Client: The target is Immunity protein 35 domain-containing protein from Flavobacteriales, possibly just one domain of it.

Target sequence: MLTDKEMLQIAERYLKKIGEGSIEAMIYSDDTIKKPYGNIYFFNSKKFILTGEFKYELGGNAPFLVEK

Starting nanobody, numbered sequentially along the chain: QVQLVESGGGSVQAGGSLRLSCAASGYLPNIRALGWFRQAPGKEREGVAALRTGDGSTYYADSVKGRFTVSLDNAKNTVYLQMNSLKPEDTALYYCAAARVFWPGKILDEIFKYWGQGTQVTVSA

Folding the sequences together gives this model.
Amino acid sequence: MLTDKEMLQIAERYLKKIGEGSIEAMIYSDDTIKKPYGNIYFFNSKKFILTGEFKYELGGNAPFLVEK
Amino acid sequence: QVQLVESGGGSVQAGGSLRLSCAASGYLPNIRALGWFRQAPGKEREGVAALRTGDGSTYYADSVKGRFTVSLDNAKNTVYLQMNSLKPEDTALYYCAAARVFWPGKILDEIFKYWGQGTQVTVSA
Repeated sequence: MLTDKEMLQIAERYLKKIGEGSIEAMIYSDDTIKKPYGNIYFFNSKKFILTGEFKYELGGNAPFLVEK
Repeated sequence: QVQLVESGGGSVQAGGSLRLSCAASGYLPNIRALGWFRQAPGKEREGVAALRTGDGSTYYADSVKGRFTVSLDNAKNTVYLQMNSLKPEDTALYYCAAARVFWPGKILDEIFKYWGQGTQVTVSA
């Protein structure tokens, strides 16, 4: 069973891999949904999260599950 | 840091219509979803309708599709729920809610962090 810290590390590695070479993504840490079977992570581009400017808002950025 | 105030609730006979309003204030640029929930006596609160603030996409529970319409007036920062063809089963306390994140097709309590105090809708047979 993975800890919250281990699941977050996996989520961050996943985001780094899918954004490689183009987009720096960031997790909305306060909005993570915790379930008995794993955690669901929401994300957007780091620039959008920090600035709020719509030009940086990602499309196709459905949340994803990391299983325990 | 976000305040939501509902209005427009009341009593109506089955088949009637009501329009609920929810005035939003505070720090709104980070709000990505606005929605309506309802809770009938003895039942869990359920998602009714939601709107994505960026592109205006709308989502509805199956029980209200075709009867209810959610909309946003950006100039007034007000979200509306137009409720037509009301049924006694629609009787509930209706809440406006806001979220910083968006999950396509999901109107779940866990996503919405900001809540109004609710407005009562009563539909009599």

Consultant: Every structure and binding outcome here comes from prediction rather than measurement.

Client: In the first trial, what is p.Arg32Lys likely to do to binding?

Consultant: Likely diminish it, so the starting design remains the reference, our best so far. The binder's Arg32, in CDR1, lies against target Phe48 and forms a salt bridge with target Glu57. Lysine keeps the charge but lacks arginine's flat guanidinium group, and no reliable pose emerges. Charge alone apparently cannot reproduce that arrangement.

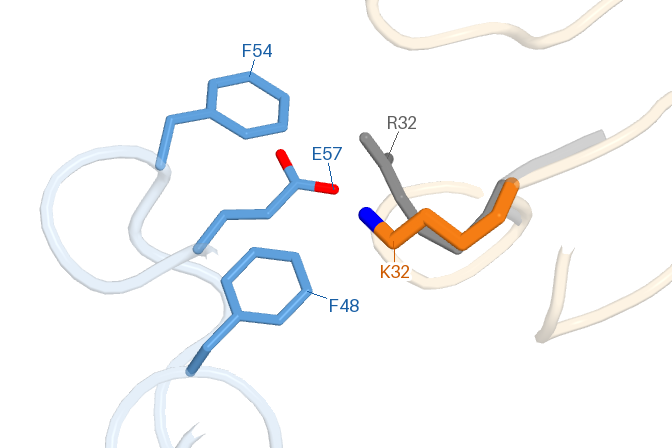
The p.Arg32Lys site near target Phe48, Phe54 and Glu57, with the old side chain gray, the new one orange and target residues blue. Only one of the repeated predictions is pictured each time, with dashes for its possible hydrogen bonds; the text counts only contacts that most of the models share.

Client: Do p.Arg32Ala and p.Gly54Phe together weaken or strengthen the binder's grip?

Consultant: They strengthen the predicted grip, and this becomes the reference. Ala32 gives up arginine's contacts, while in CDR2 the new Phe54 rests on target Glu57, Leu58 and Gly59, where glycine made no lasting contact. Binder Arg52 trades its Glu57 salt bridge for hydrogen bonds to target Asn61 and the Gly59 backbone. Neither substitution can take sole credit, but Arg32 is evidently dispensable in this combination.

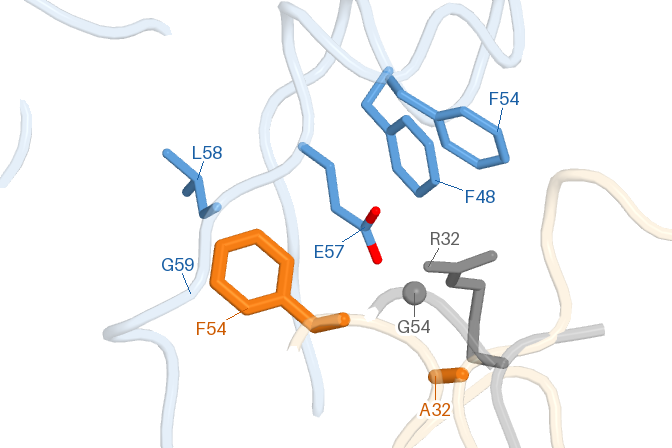
The p.Arg32Ala and p.Gly54Phe sites with target Phe48, Phe54, Glu57, Leu58 and Gly59.

Client: Would you expect p.Arg100Glu to loosen the binder's hold?

Consultant: Yes, the predicted hold loosens greatly. Arg100, in the binder's CDR3, forms a salt bridge with Asp31 on a target helix. Glutamate leaves the complex without a dependable pose, plausibly because it replaces that attraction with repulsion between acids.

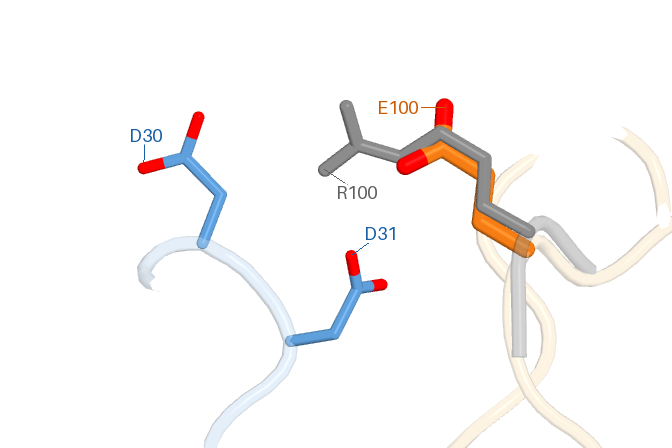
The p.Arg100Glu variant laid onto the earlier design's pose, beside target Asp30 and Asp31.

Client: How does binding shift, if at all, with p.Arg100Asn plus p.Trp103Gln?

Consultant: It shifts sharply downward in the prediction, and the binder's placement becomes uncertain. Neutral asparagine cannot keep the salt bridge to target Asp31. The binder's Trp103, also in CDR3, covers a hydrophobic patch of target Ile33, Ile40, Phe42 and Pro63, which polar glutamine seems ill suited to. Either loss could be responsible.

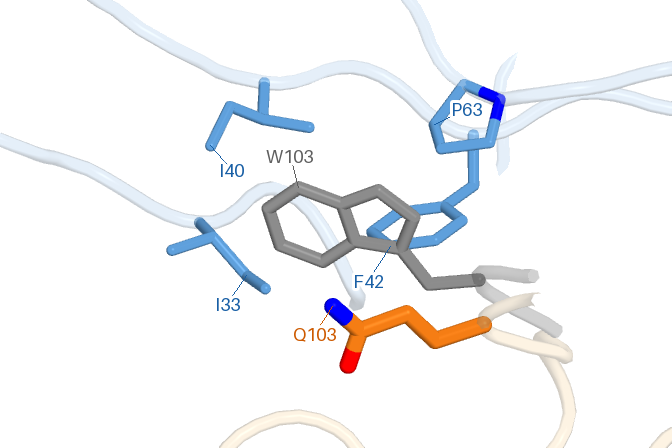
The p.Trp103Gln substitution laid onto the earlier design's pose, with target Ile33, Ile40, Phe42 and Pro63.

Client: Does p.Phe54Arg compromise binding relative to the reference?

Consultant: Yes, the prediction is far worse. The binder's Arg54 still touches target Glu57 and hydrogen-bonds to the Leu58 backbone, but it loses the ring's packing on Leu58 and Gly59. Binder Arg52 also lets go of target Gly59 and Asn61. In this background, the cost seems to come from a wider loss of contact with that loop.

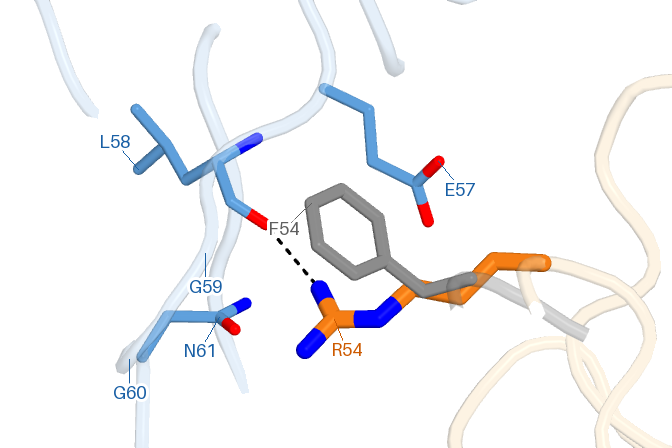
The p.Phe54Arg site beside the target loop from Glu57 to Asn61.

Client: What is p.Trp103Glu likely to do to binding?

Consultant: Likely diminish it severely, with no trustworthy pose remaining. This time binder position 103 changes alone. Tryptophan offers a broad nonpolar face to target Ile33, Ile40, Phe42 and Pro63, whereas a carboxylate would probably have to shed water there with no compensating partner.

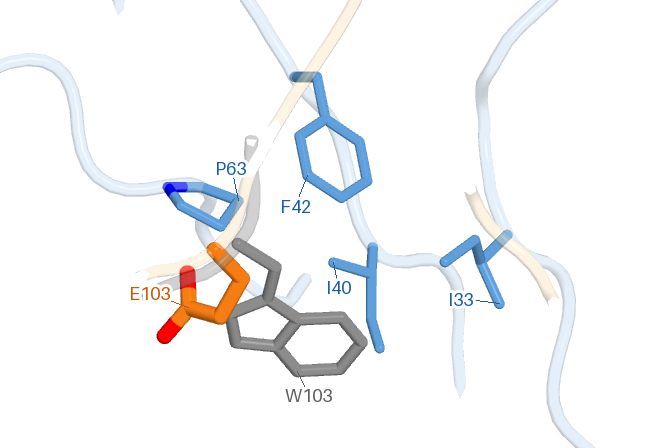
The p.Trp103Glu site with target Ile33, Ile40, Phe42 and Pro63.

Client: Does p.Phe102Trp weaken or strengthen the grip?

Consultant: It strengthens the computed grip, giving a new reference. Both the old and new rings at this CDR3 position only graze target Phe42 and Pro63, so the contacts do not explain the gain.

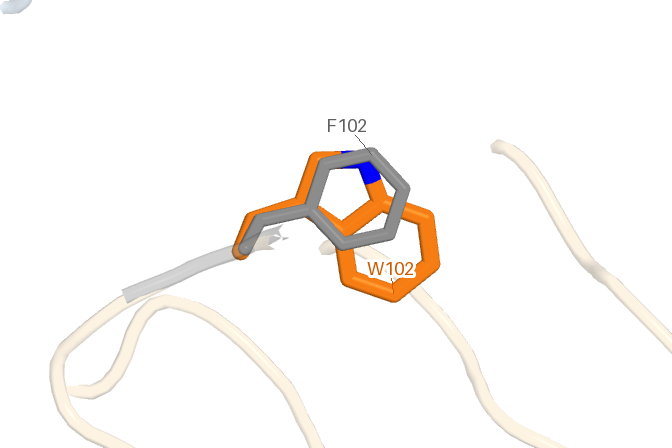
The p.Phe102Trp site, with no target residue close enough to be drawn.

Client: Would you expect p.Phe54Asn with p.Val101Leu to loosen the hold?

Consultant: Yes, I expect it to loosen greatly, as no convincing pose is found. Asparagine offers less surface than the binder's Phe54 does to target Glu57, Leu58 and Gly59. In CDR3, Val101 nestles among target Tyr28, Asp31 and Phe42, where the longer leucine may not fit. This trial cannot separate the two effects.

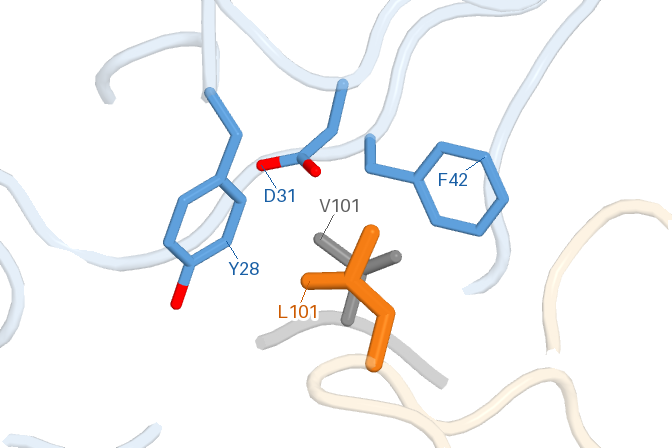
The p.Val101Leu site with target Tyr28, Asp31 and Phe42.

Client: How does binding shift, if at all, with p.Trp103Tyr?

Consultant: Predicted binding shifts upward, and the substitution joins the reference. Tyrosine keeps target Phe42 and Pro63 but no longer reaches Ile33 or Ile40, while the binder's neighboring Pro104 now settles against Pro63. Perhaps the smaller ring lets the loop sit more comfortably. Touching more target residues is not automatically an advantage.

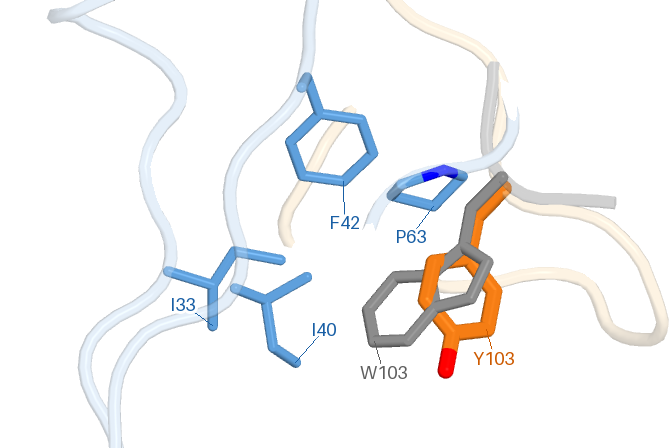
The p.Trp103Tyr site with target Ile33, Ile40, Phe42 and Pro63.

Client: Does p.Ile111Trp compromise binding relative to the reference?

Consultant: Yes, predicted binding suffers badly. Ile111, late in the binder's CDR3, leans on Phe42 in a target strand. With tryptophan, the binder has no well-defined placement. Both side chains are hydrophobic, so excess bulk or unsuitable shape is the likelier problem.

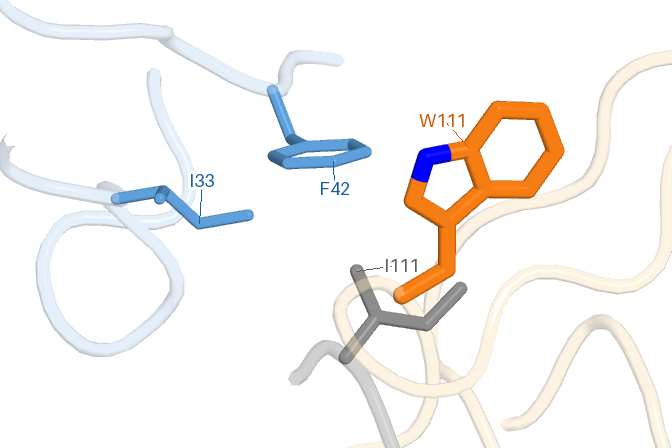
The p.Ile111Trp site with target Ile33 and Phe42.

Client: What is p.Thr53Arg likely to do to binding?

Consultant: Likely enhance it, and this variant becomes the reference. Thr53, in the binder's CDR2, has no consistent contact with the target. Arginine reaches far enough to lie against the target's Phe54 and form a salt bridge with its Glu57, an acid that binder Arg32 and Arg52 engage in the starting design. Binder Pro29 also gains contact with target Phe48, and Arg100 nestles against target Asp31. A long, positive side chain seems well matched to an acid beside an aromatic ring.

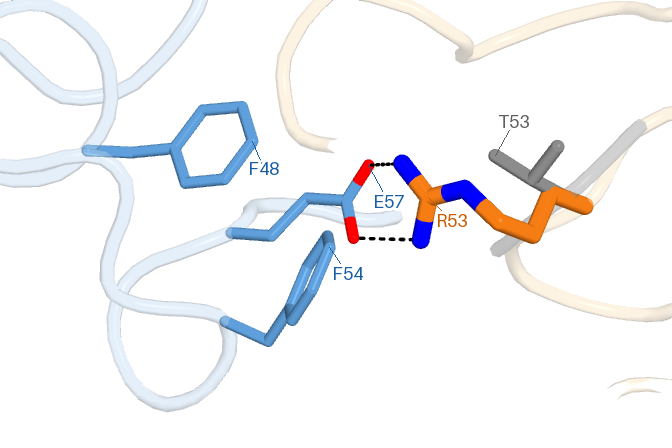
The p.Thr53Arg site with target Phe48, Phe54 and Glu57.

Client: Does p.Tyr103Phe weaken or strengthen the grip?

Consultant: Neither: the predicted grip is essentially unchanged, so the reference keeps Tyr103. Both rings rest on target Phe42 and Pro63, suggesting that the ring does the work and the hydroxyl adds little.

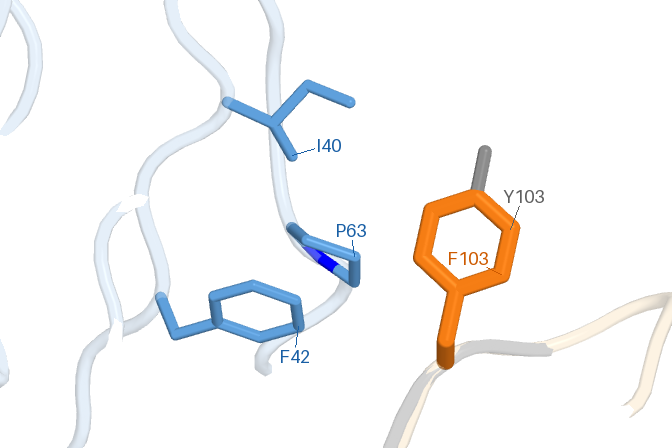
The p.Tyr103Phe site with target Ile40, Phe42 and Pro63.

Client: Would you expect p.Phe54Tyr to loosen the hold?

Consultant: No, the modelled hold is about the same, and the binder keeps Phe54. Tyrosine covers the same target residues, Glu57, Leu58 and Gly59. The loop appears to accommodate the hydroxyl without rewarding it.

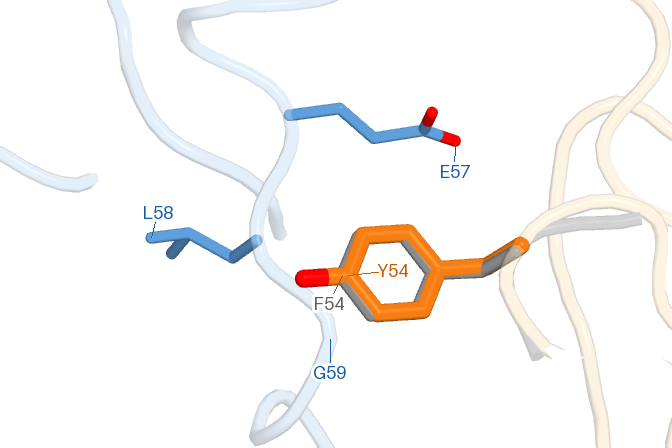
The p.Phe54Tyr site with target Glu57, Leu58 and Gly59.

Client: How does binding shift, if at all, with p.Arg53Tyr plus p.Tyr103Ile?

Consultant: It shifts far downward in the prediction. Binder Tyr53 loses arginine's contacts with target Phe54 and Glu57, while Ile103 keeps target Phe42 but misses Pro63. The binder also loses the packing of Pro29 on target Phe48, Arg100 on Asp31 and Pro104 on Pro63. Contacts thin out across all three CDRs, and the blame cannot be assigned to one substitution.

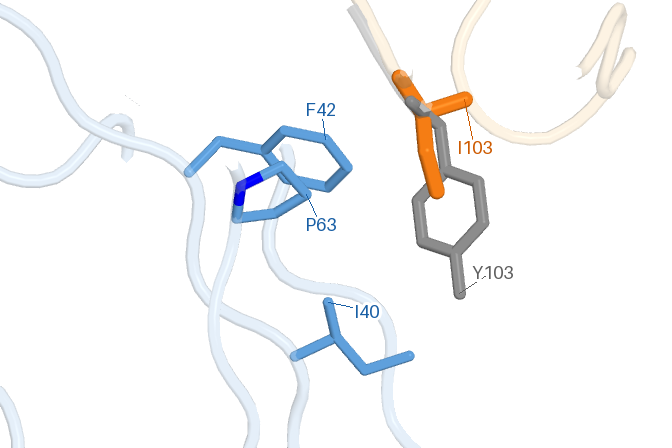
The p.Tyr103Ile site with target Ile40, Phe42 and Pro63.

Client: Does p.Arg53Trp compromise binding relative to the reference?

Consultant: Yes, it is predicted to bind less well. Tryptophan makes no lasting target contact, giving up both the Glu57 salt bridge and the packing on target Phe54. Threonine and tyrosine do not engage here either, which suggests that binder position 53 benefits from arginine's charge and flexible reach rather than bulk.

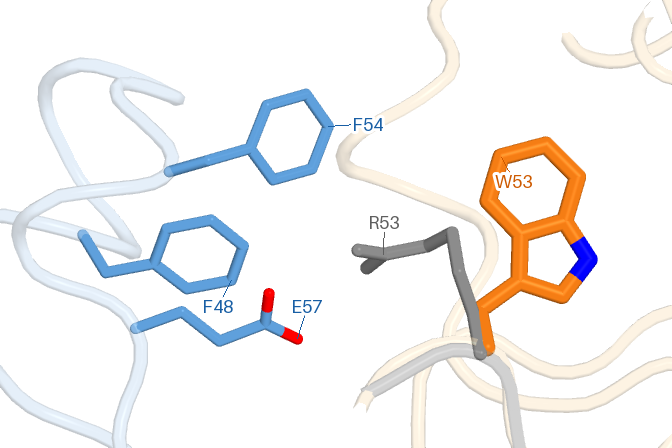
The p.Arg53Trp site with target Phe48, Phe54 and Glu57.

Client: What is p.Phe54Arg likely to do to binding in the current reference?

Consultant: Likely nothing much, so the binder's Phe54 stays. Arginine now lies along target Glu57, Leu58 and Gly59, just as the ring does, and hydrogen-bonds to the Glu57 backbone. The same substitution is predicted to be very costly before Arg53, Trp102 and Tyr103 enter the binder, though which of them matters is unclear. I infer that covering this loop counts for more than being aromatic, and that arginine manages it only in some backgrounds.

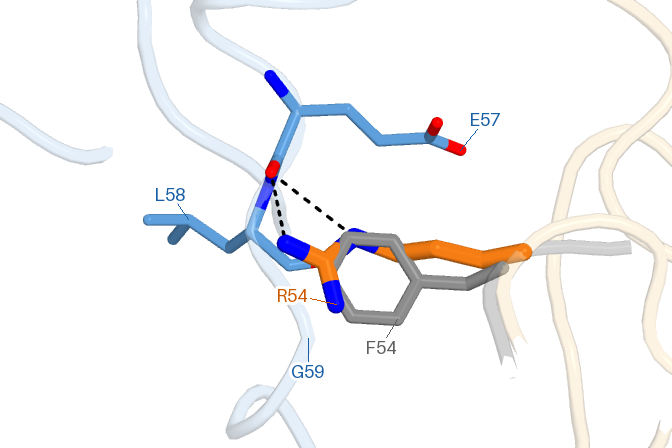
The p.Phe54Arg site with target Glu57, Leu58 and Gly59.

Client: Does p.Val101Phe weaken or strengthen the grip?

Consultant: It greatly weakens the predicted grip, leaving no credible pose. The binder's Val101 sits among target Tyr28, Asp31 and Phe42, and a phenyl ring probably overfills that space. The earlier leucine variant fits this reading, although it carries a second substitution.

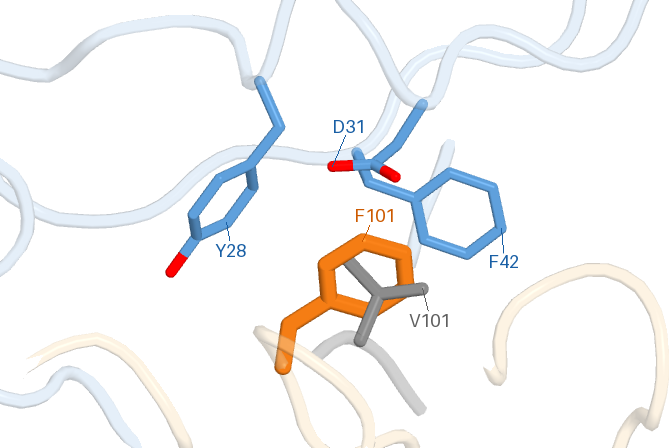
The p.Val101Phe site with target Tyr28, Asp31 and Phe42.

Client: Would you expect p.Arg100Tyr with p.Ile111Val to loosen the hold?

Consultant: Yes, the computed hold is far looser and the pose is unresolved. Tyrosine cannot replace the binder's salt bridge to target Asp31, and valine offers target Phe42 one carbon fewer than isoleucine. Every variant lacking Arg100 fares poorly, which makes that loss a suspect, but valine's share is unknown.

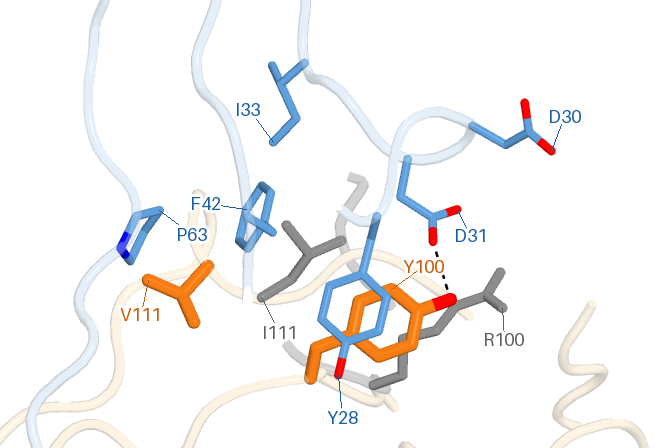
The p.Arg100Tyr and p.Ile111Val sites with target Tyr28, Asp30, Asp31, Ile33, Phe42 and Pro63.

Client: How does binding shift, if at all, with p.Trp102Tyr?

Consultant: Predicted binding doesn't appreciably shift, and the reference keeps Trp102. Either ring merely brushes target Phe42 and Pro63. The contacts do not reveal why both seem preferable to the original phenylalanine.

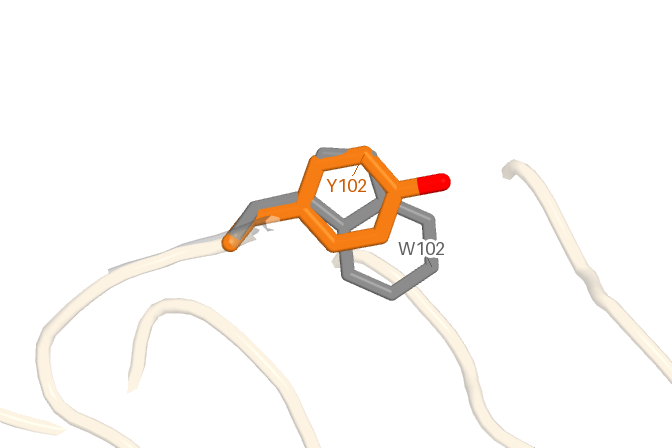
The p.Trp102Tyr site, with no target residue near enough to be drawn.

Client: Which design comes out best overall?

Consultant: The one carrying p.Arg32Ala, p.Thr53Arg, p.Gly54Phe, p.Phe102Trp and p.Trp103Tyr. It is predicted to bind far better than the starting nanobody, and its interface is modelled with confidence.

Final sequence: QVQLVESGGGSVQAGGSLRLSCAASGYLPNIAALGWFRQAPGKEREGVAALRRFDGSTYYADSVKGRFTVSLDNAKNTVYLQMNSLKPEDTALYYCAAARVWYPGKILDEIFKYWGQGTQVTVSA

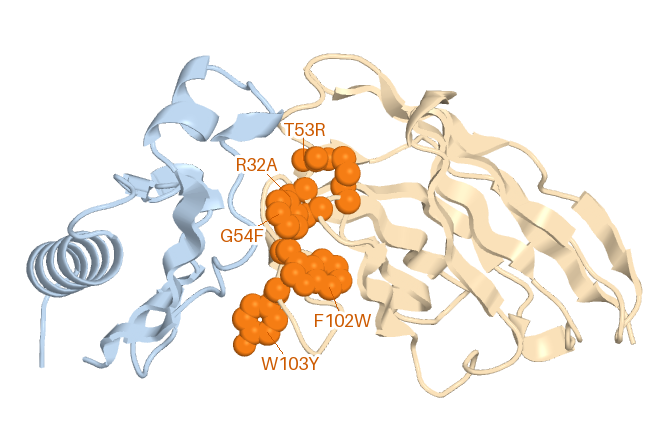
The whole final complex, with the target pale blue, the binder pale orange and the side chains that differ from the start as orange spheres.

Client: So what does this target want from a binder?

Consultant: The predictions favor a close-fitting hydrophobic CDR3 around target Phe42, supported by salt bridges. On the binder, that means compact valine at 101, isoleucine at 111, and tyrosine or phenylalanine at 103 to span target Phe42 and Pro63. Tryptophan or tyrosine suits binder position 102, for reasons that remain unclear.

They also favor binder arginines at 100, facing target Asp31, and at 53, facing target Glu57 and Phe54. Binder position 54 needs a side chain that covers target Glu57 through Gly59: phenylalanine or tyrosine serves, while arginine depends on its surroundings.

Other binder residues contribute without being tested by substitution. Arg52 hydrogen-bonds to target Gly59 and Asn61, Pro29 rests on target Phe48, Gly52 and Phe54, and Pro104 meets target Pro63. Leu108 and Glu110 both touch target Ile33, with Glu110 also pairing with target Lys35.

The predictions argue against putting acids at binder positions 100 or 103, large rings at 101 or 111, or an aromatic residue in place of Arg53.